Client: The target is an RNA polymerase sigma factor from Micrococcaceae, possibly a single domain: MVRMLPDDALTRAQQGDPAGFEWIYSQLSPLVLGYFSGRGAEDPEGLTQEVFLTVFTKVTSLQGGPGALRTFVFSVAHARWVDEVRRKARGPVLTGYEPETDSRTSASAESVALDRFGEGNVEELLAALKDEHREVLLLRIVAGLTLEQVGDVMDRSTGSIKQLQRRGLLRLKELVELNQKEAS

The starting minibinder is: MEEEPYVRLEFDPETRTWKFSASDGGPVIVLGPILDPEERREALRRFVEILYEFFKNNPDLPVDPEAILRR

Folding the sequences together gives this model.
Amino acid sequence: MVRMLPDDALTRAQQGDPAGFEWIYSQLSPLVLGYFSGRGAEDPEGLTQEVFLTVFTKVTSLQGGPGALRTFVFSVAHARWVDEVRRKARGPVLTGYEPETDSRTSASAESVALDRFGEGNVEELLAALKDEHREVLLLRIVAGLTLEQVGDVMDRSTGSIKQLQRRGLLRLKELVELNQKEAS
Amino acid sequence: MEEEPYVRLEFDPETRTWKFSASDGGPVIVLGPILDPEERREALRRFVEILYEFFKNNPDLPVDPEAILRR
């Protein structure tokens, strides 16, 4: 089977070669899907498709190599998640009032909880973190970005990212320790 | 030439599972949907413990840089 290097795939995609595009999508889309799944997105597959639509319209102007591509992809993913949160906050267009349906609200909340458990235990664990800690950990361990690249995505210094990572990991350790105490 | 240690966390969209491993040759920890609460707690505990220890003194160690190339 043909083994395509990241530099070759990016170059081909920038030249309009579908093989380059297909290789990039096959390699990066599982990571982006994991990112949105880890954020607890309602439709992580749809958000992933939107990310790659944006990436591929802009790949010809991208400067740098494969590291810049991954950083750019996750910058787009980060921005898309912010938009998704903003979209959900706008909700119904009724002067800030939502329909009163206790049974619907209850069923909806229960449905969301079932979806999170059905997608795996990692999402539940990460959902307990502060947003910035969760984002750093997702970009580091799911997206595989370096501390510097995470800083680029989040517009923060490398030192700040190190501290967010440390605090996020400490919080995870506290959470799993609480779970052990409750089980015993 | 010695290889730098790494960790890897993968999401498999077909099975909806997460798989975690470290370069030291330890077992792969499957973090997918786990119905048994005790099994789930232990898997999460081990995942967090390995991840915390991996970065505790070396926060800039890499996550598997070749995961993209292999998929």

Consultant: All structures and binding effects here are predictions from modelled interfaces, not measurements.

Client: Do the binder replacements R40T, I68G and L69W together weaken or strengthen the association?

Consultant: They weaken it, by prediction. Trp69 reaches additional target residues, including Trp23 and Pro66, but Gly68 gives up most of isoleucine's contact with target Gln27 and Leu28. Thr40 settles against target Gly120. Lost packing may outweigh the gains, though no replacement is isolated.

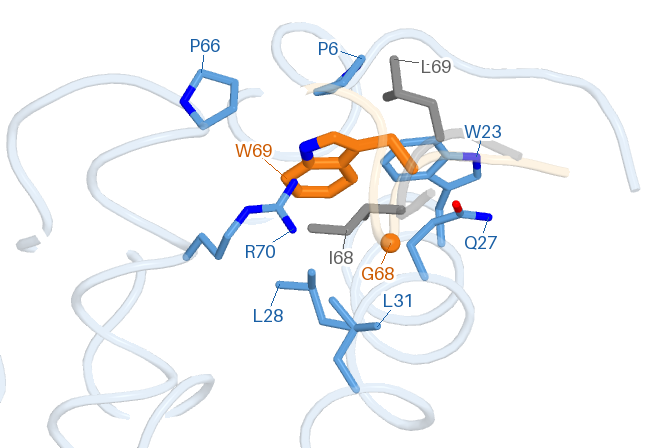
L69W and I68G near target Trp23, Gln27 and Leu28, with old side chains gray, new ones orange and target residues blue. Throughout, dashed lines are the polar contacts of just the one model drawn; the discussion ignores those that don't recur across predictions.

Client: If L51I were made in the starting design, would binding suffer?

Consultant: Yes, it is predicted to suffer. Both side chains reach from the binder's helix to target Ile141 and Leu169, so the contacts don't explain it. Isoleucine branches closer to the backbone and may fit this hydrophobic patch less comfortably.

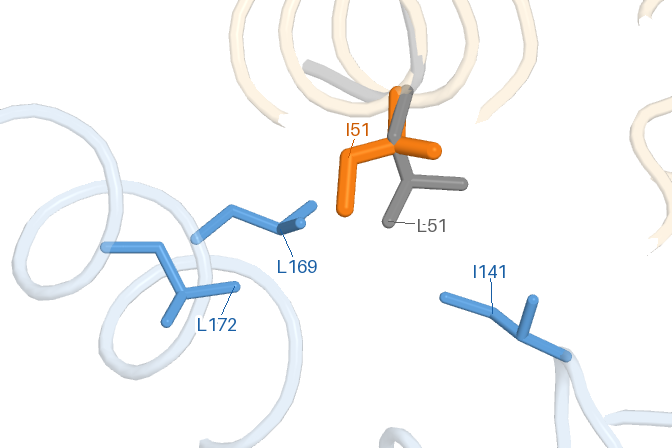
L51I beside target Ile141, Leu169 and Leu172.

Client: Tell me whether L61R affects binding.

Consultant: It seems to: predicted binding improves, making this the running best. The loop residue hydrogen-bonds to target Arg140 through its backbone both before and after. Elsewhere, binder Ile34 gains a backbone hydrogen bond with target Glu119, so the benefit may be indirect.

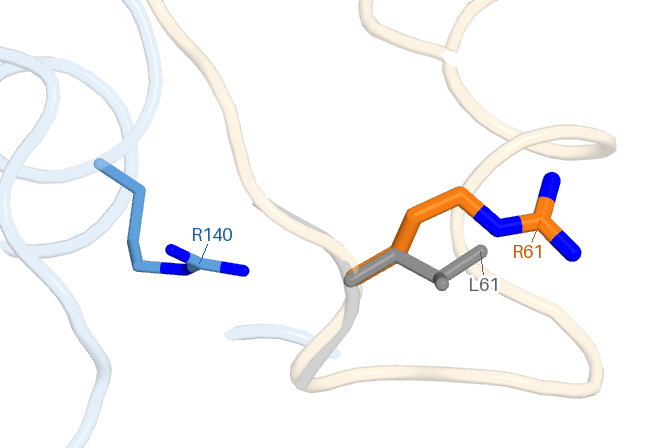
L61R beside target Arg140.

Client: On that running best, is combining R41Y, V48A and Y52Q harmful or helpful?

Consultant: Very harmful, the predictions suggest, and no reliable bound arrangement emerges. In the running best, these helix positions cover a long target stretch: Arg41 meets Asn179 and Gln180, Val48 meets Leu172 and Val176, and Tyr52 meets Leu169 and Leu170. Shrinking the last two plausibly removes important hydrophobic surface.

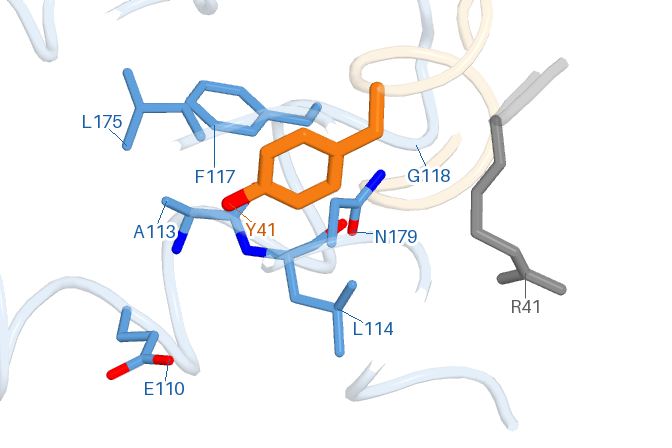
R41Y, laid onto the earlier design's pose, near target Phe117, Leu175 and Asn179.

Client: Does the design with L9N, Y52R and P65N bind more weakly or more strongly?

Consultant: Much more weakly, as modelled. Polar Asn9 only grazes target Ile141, where leucine nestled, and Asn65 loses proline's contact with target Gly144. Arg52 loses target Leu170 and puts positive charge near target Lys173. Any of these could contribute.

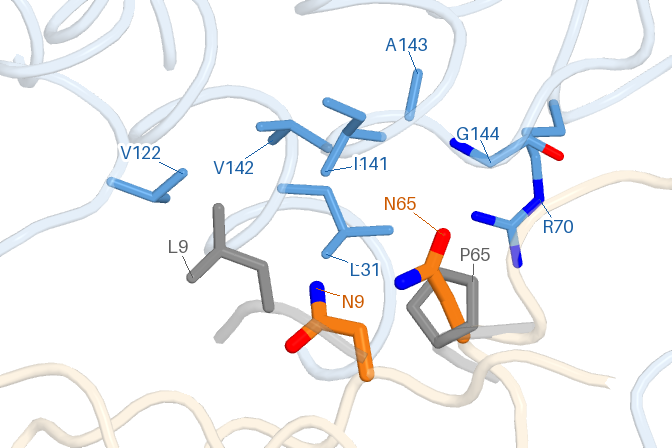
P65N and L9N near target Leu31, Ile141 and Gly144.

Client: Would binding suffer with P65L alone?

Consultant: Yes, severely, according to the prediction. Proline, in a binder strand, rests against target Leu31 and Gly144, whereas leucine leans on target Arg70. Binder Arg40 and Leu44 also lose contacts around target Phe117 and Gly118. The larger side chain may not fit here, unsettling distant parts of the interface.

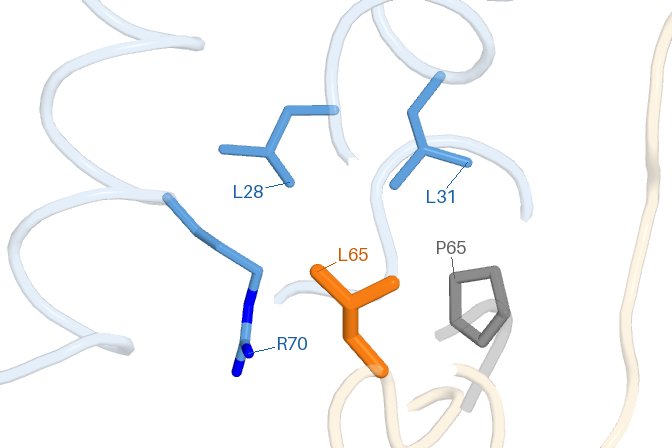
P65L near target Leu28, Leu31 and Arg70, with the old binder laid onto the new pose.

Client: Tell me whether L44I, V63L and E66G together affect binding.

Consultant: They seem to: computed binding weakens. Ile44 adds target Leu125 to its neighbours, and Gly66 gives up only a faint touch on target Arg70. Leu63 keeps target Ile141 but loses Arg140 and Gly144, which valine reaches. That loop may sit less well, though blame remains shared.

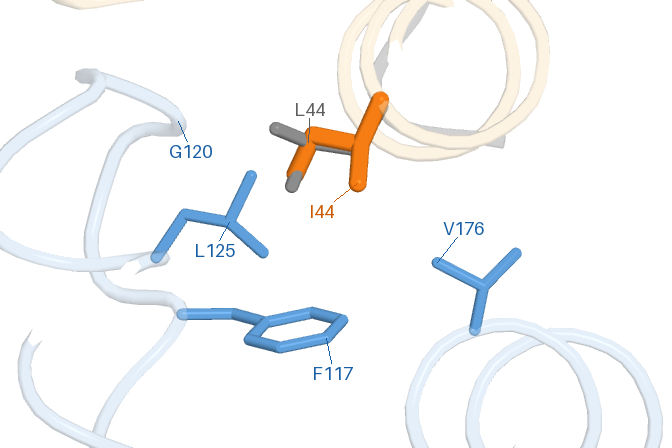
L44I among target Phe117, Gly120, Leu125 and Val176.

Client: Is L51E harmful or helpful?

Consultant: Very harmful, by prediction. Glutamate still lies against target Ile141 and Leu169, and stripping water from a charge between hydrophobic side chains is probably costly. A new salt bridge from binder Asp60 to target Lys162 does not rescue the design.

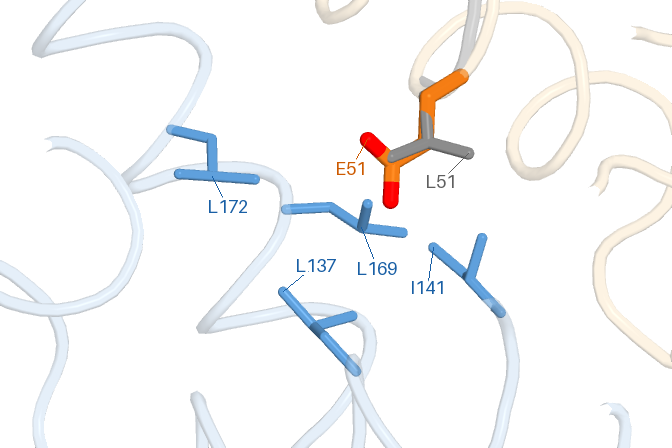
L51E among target Leu137, Ile141, Leu169 and Leu172.

Client: Do L51M, D60Y and I68A weaken or strengthen the association?

Consultant: The modelled association weakens. Met51 keeps leucine's partners, Tyr60 adds a hydrogen bond to target Lys162, and Ala68 drops a marginal contact with target Gln27. Elsewhere, binder Val63 leaves target Ile141. Methionine may fit less well than leucine, but this design cannot separate the causes.

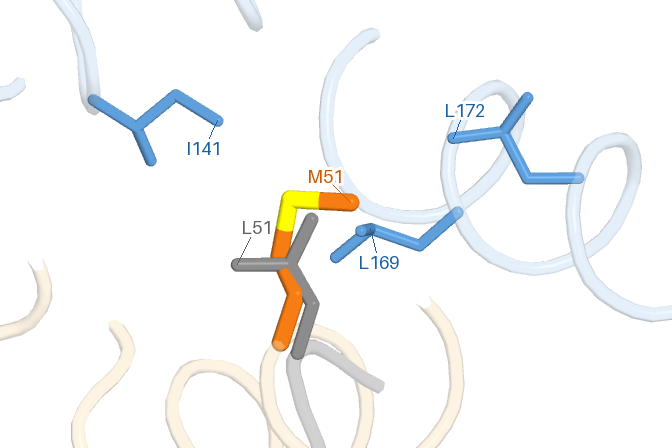
L51M beside target Ile141, Leu169 and Leu172.

Client: If R40N, R45L and E66D were made, would binding suffer?

Consultant: No, it is expected to hold steady. Asn40 preserves arginine's hydrogen bond to the backbone of target Gly118. Leu45 keeps target Val176 while trading Gln180 for Phe117, and Asp66 loses little. These positions appear fairly tolerant, but the running best stays unchanged.

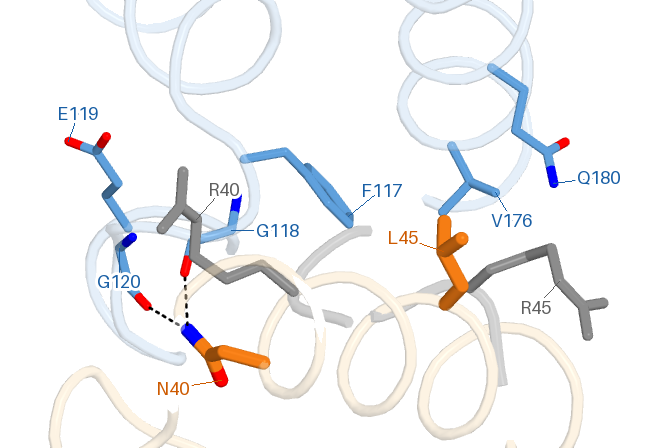
R40N and R45L near target Phe117, Gly118, Val176 and Gln180.

Client: Tell me whether R40I, P59A and L69F affect binding.

Consultant: They appear to: predicted binding weakens. Ile40's side chain cannot hydrogen-bond to target Gly118, and Ala59 keeps the backbone bond to target Arg140 but loses the one to Gln165. Phe69 gains target Leu28 and Pro66. As with Trp69, extra aromatic contact is not enough to carry the combination.

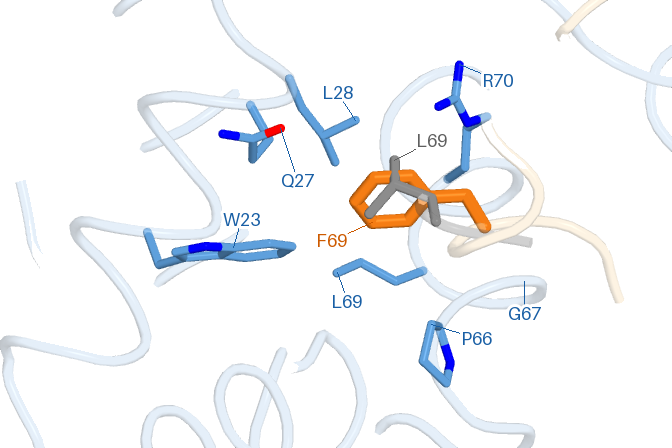
L69F near target Trp23, Gln27, Leu28 and Pro66, with the old binder laid onto the new pose.

Client: Is the combination of F47W, Y52Q and V63K harmful or helpful?

Consultant: Strongly harmful, the modelling suggests. Trp47 adds target Val122 alongside Leu125. Gln52 hydrogen-bonds to the backbone of target Leu169 but loses Leu170, while Lys63 leaves target Arg140 and Ile141. Replacing two residues that supply hydrophobic packing with polar ones is a likely cause.

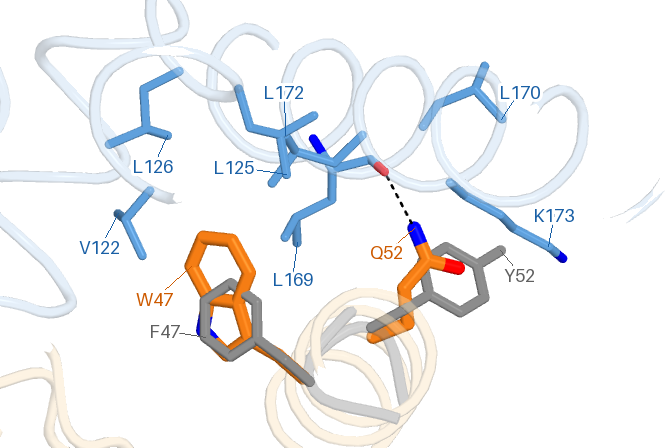
Y52Q and F47W near target Val122, Leu125, Leu169 and Leu170.

Client: Do E49Y, P65S and E66R weaken or strengthen the association?

Consultant: They strengthen it in the prediction, and all three enter the running best. Glu49 has no lasting contact, whereas Tyr49 lies against target Lys173 and Val176 and hydrogen-bonds to Glu177. Ser65 trades proline's packing for hydrogen bonds, through its backbone to target Arg70 and through its side chain to the backbone of target Val142. Arg66 merely brushes target Leu31. The binder also shifts, bringing its Phe11 and Ala67 onto target Pro30, so credit is hard to assign.

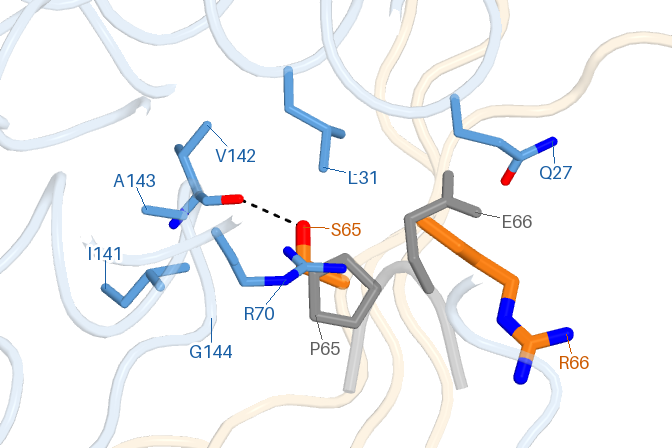
P65S and E66R near target Leu31, Arg70 and Val142.

Client: If L69H were added to this new running best, would binding suffer?

Consultant: No, computed binding holds steady. Histidine only skims target Ser26 and Gln27, which leucine contacts more fully. That packing near the binder's end seems to matter little, and Leu69 stays.

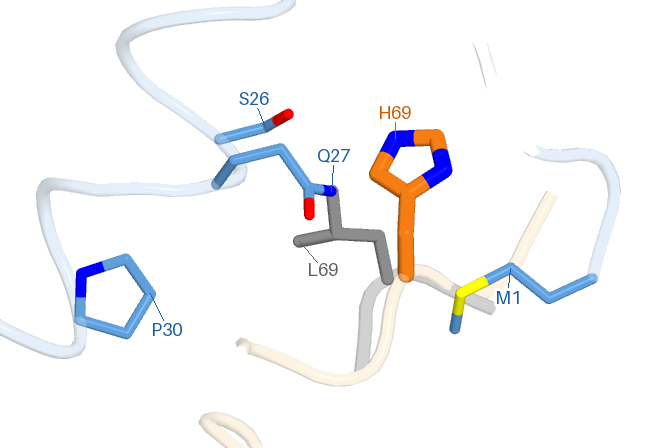
L69H near target Ser26, Gln27 and Pro30.

Client: Tell me whether L9P, R45F and P59V affect binding.

Consultant: They seem to: predicted binding weakens sharply, with no dependable placement of the binder. Beforehand, Leu9 rests on target Ile141 and Val142, Arg45 on Val176, and Pro59 hydrogen-bonds through its backbone to Arg140. Proline lacks a backbone amide hydrogen and could disrupt the strand at position 9, though that is untested alone.

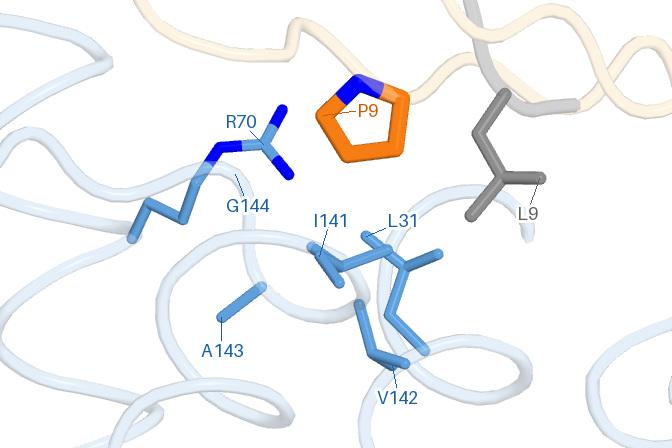
L9P near target Ile141, Val142 and Ala143.

Client: Is the reversal Y49E harmful or helpful?

Consultant: Neither, apparently, in the prediction. Glutamate forfeits tyrosine's contacts with target Lys173, Val176 and Glu177 at no evident cost. The earlier gain therefore probably comes from P65S, E66R or both, with serine's hydrogen bonds the more visible explanation. The running best keeps Tyr49.

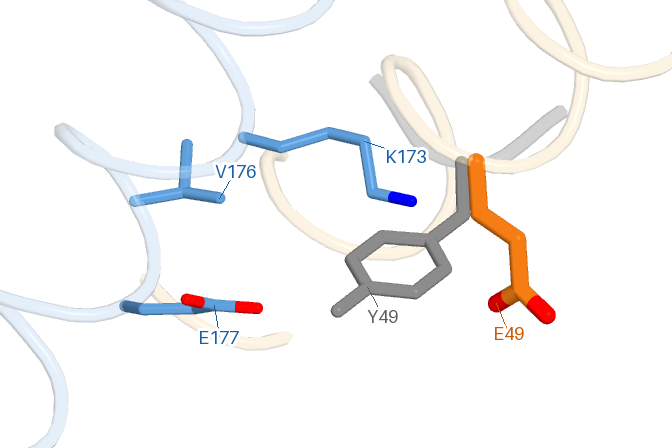
Y49E near target Lys173, Val176 and Glu177.

Client: Does F11Y weaken or strengthen the association?

Consultant: It is predicted to do neither. Either ring extends from the binder's first strand onto target Pro30, and the added hydroxyl finds no target partner. Phe11 stays.

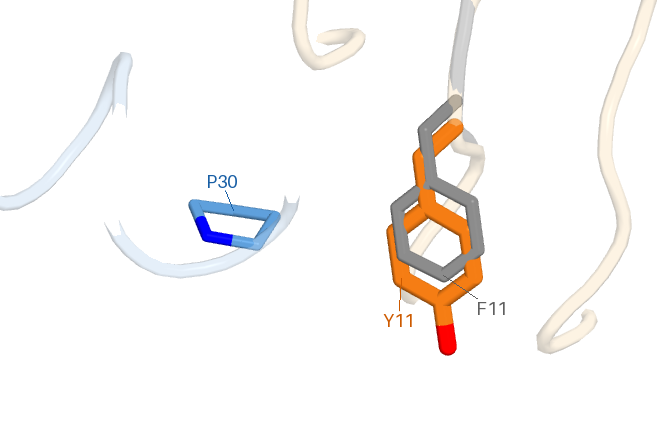
F11Y beside target Pro30.

Client: If Y49Q, P62R and A67L were made, would binding suffer?

Consultant: Yes, modelled binding suffers. Gln49 loses tyrosine's seemingly dispensable contacts, and Leu67 touches target Pro30 as alanine does. Arg62 keeps proline's contact with target Thr146 and hydrogen-bonds to the backbone of Gly144, but approaches the positive target Arg70. Repulsion or a looser loop could explain the decline, though neither is isolated.

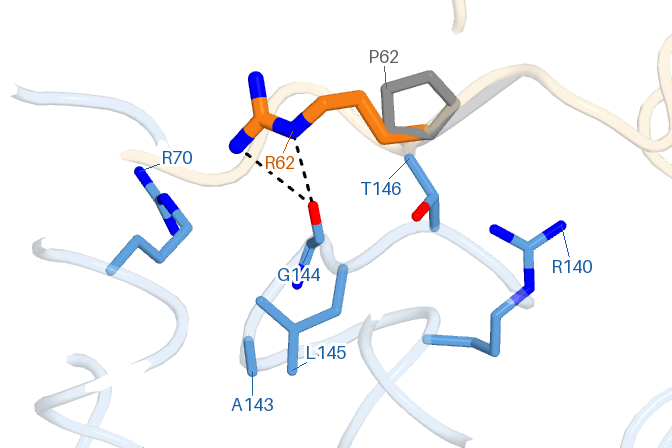
P62R near target Arg70, Gly144 and Thr146.

Client: Which design is best overall?

Consultant: The one carrying E49Y, L61R, P65S and E66R, which is predicted to bind far better than the start, with a confidently modelled interface: MEEEPYVRLEFDPETRTWKFSASDGGPVIVLGPILDPEERREALRRFVYILYEFFKNNPDRPVDSRAILRR

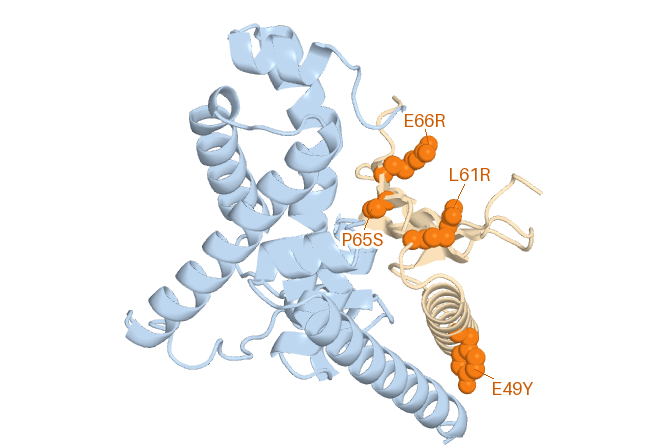
The whole final complex, with the target pale blue, the binder pale orange and side chains that differ from the start as orange spheres.

Client: What does this target want from a binder?

Consultant: The predictions favor a hydrophobic helix face, made of binder Val48, Leu51, Tyr52 and Phe55, against target Ile141 and the stretch from Leu169 to Val176. The clearest preference is for leucine at 51, where isoleucine costs predicted binding and glutamate costs much more. Support for Val48 and Tyr52 comes from combined replacements, and Phe55 is supported only by its contacts.

They also favor hydrophobic Leu9, Trp18 and Val63 around target Ile141 and Val142, and a loop whose backbone at 59 and 61 hydrogen-bonds to target Arg140, with arginine preferred over leucine at 61. Position 65 does best with small, hydrogen-bonding serine, seen only alongside Arg66. Positions 11, 49 and 69 each tolerate a lone replacement.

The predictions argue against charge in the hydrophobic patch and leucine at 65, and more tentatively against proline at 9 or positive side chains at 52 and 62, near target Lys173 and Arg70. Additional contacts at the edges do not reliably improve predicted binding.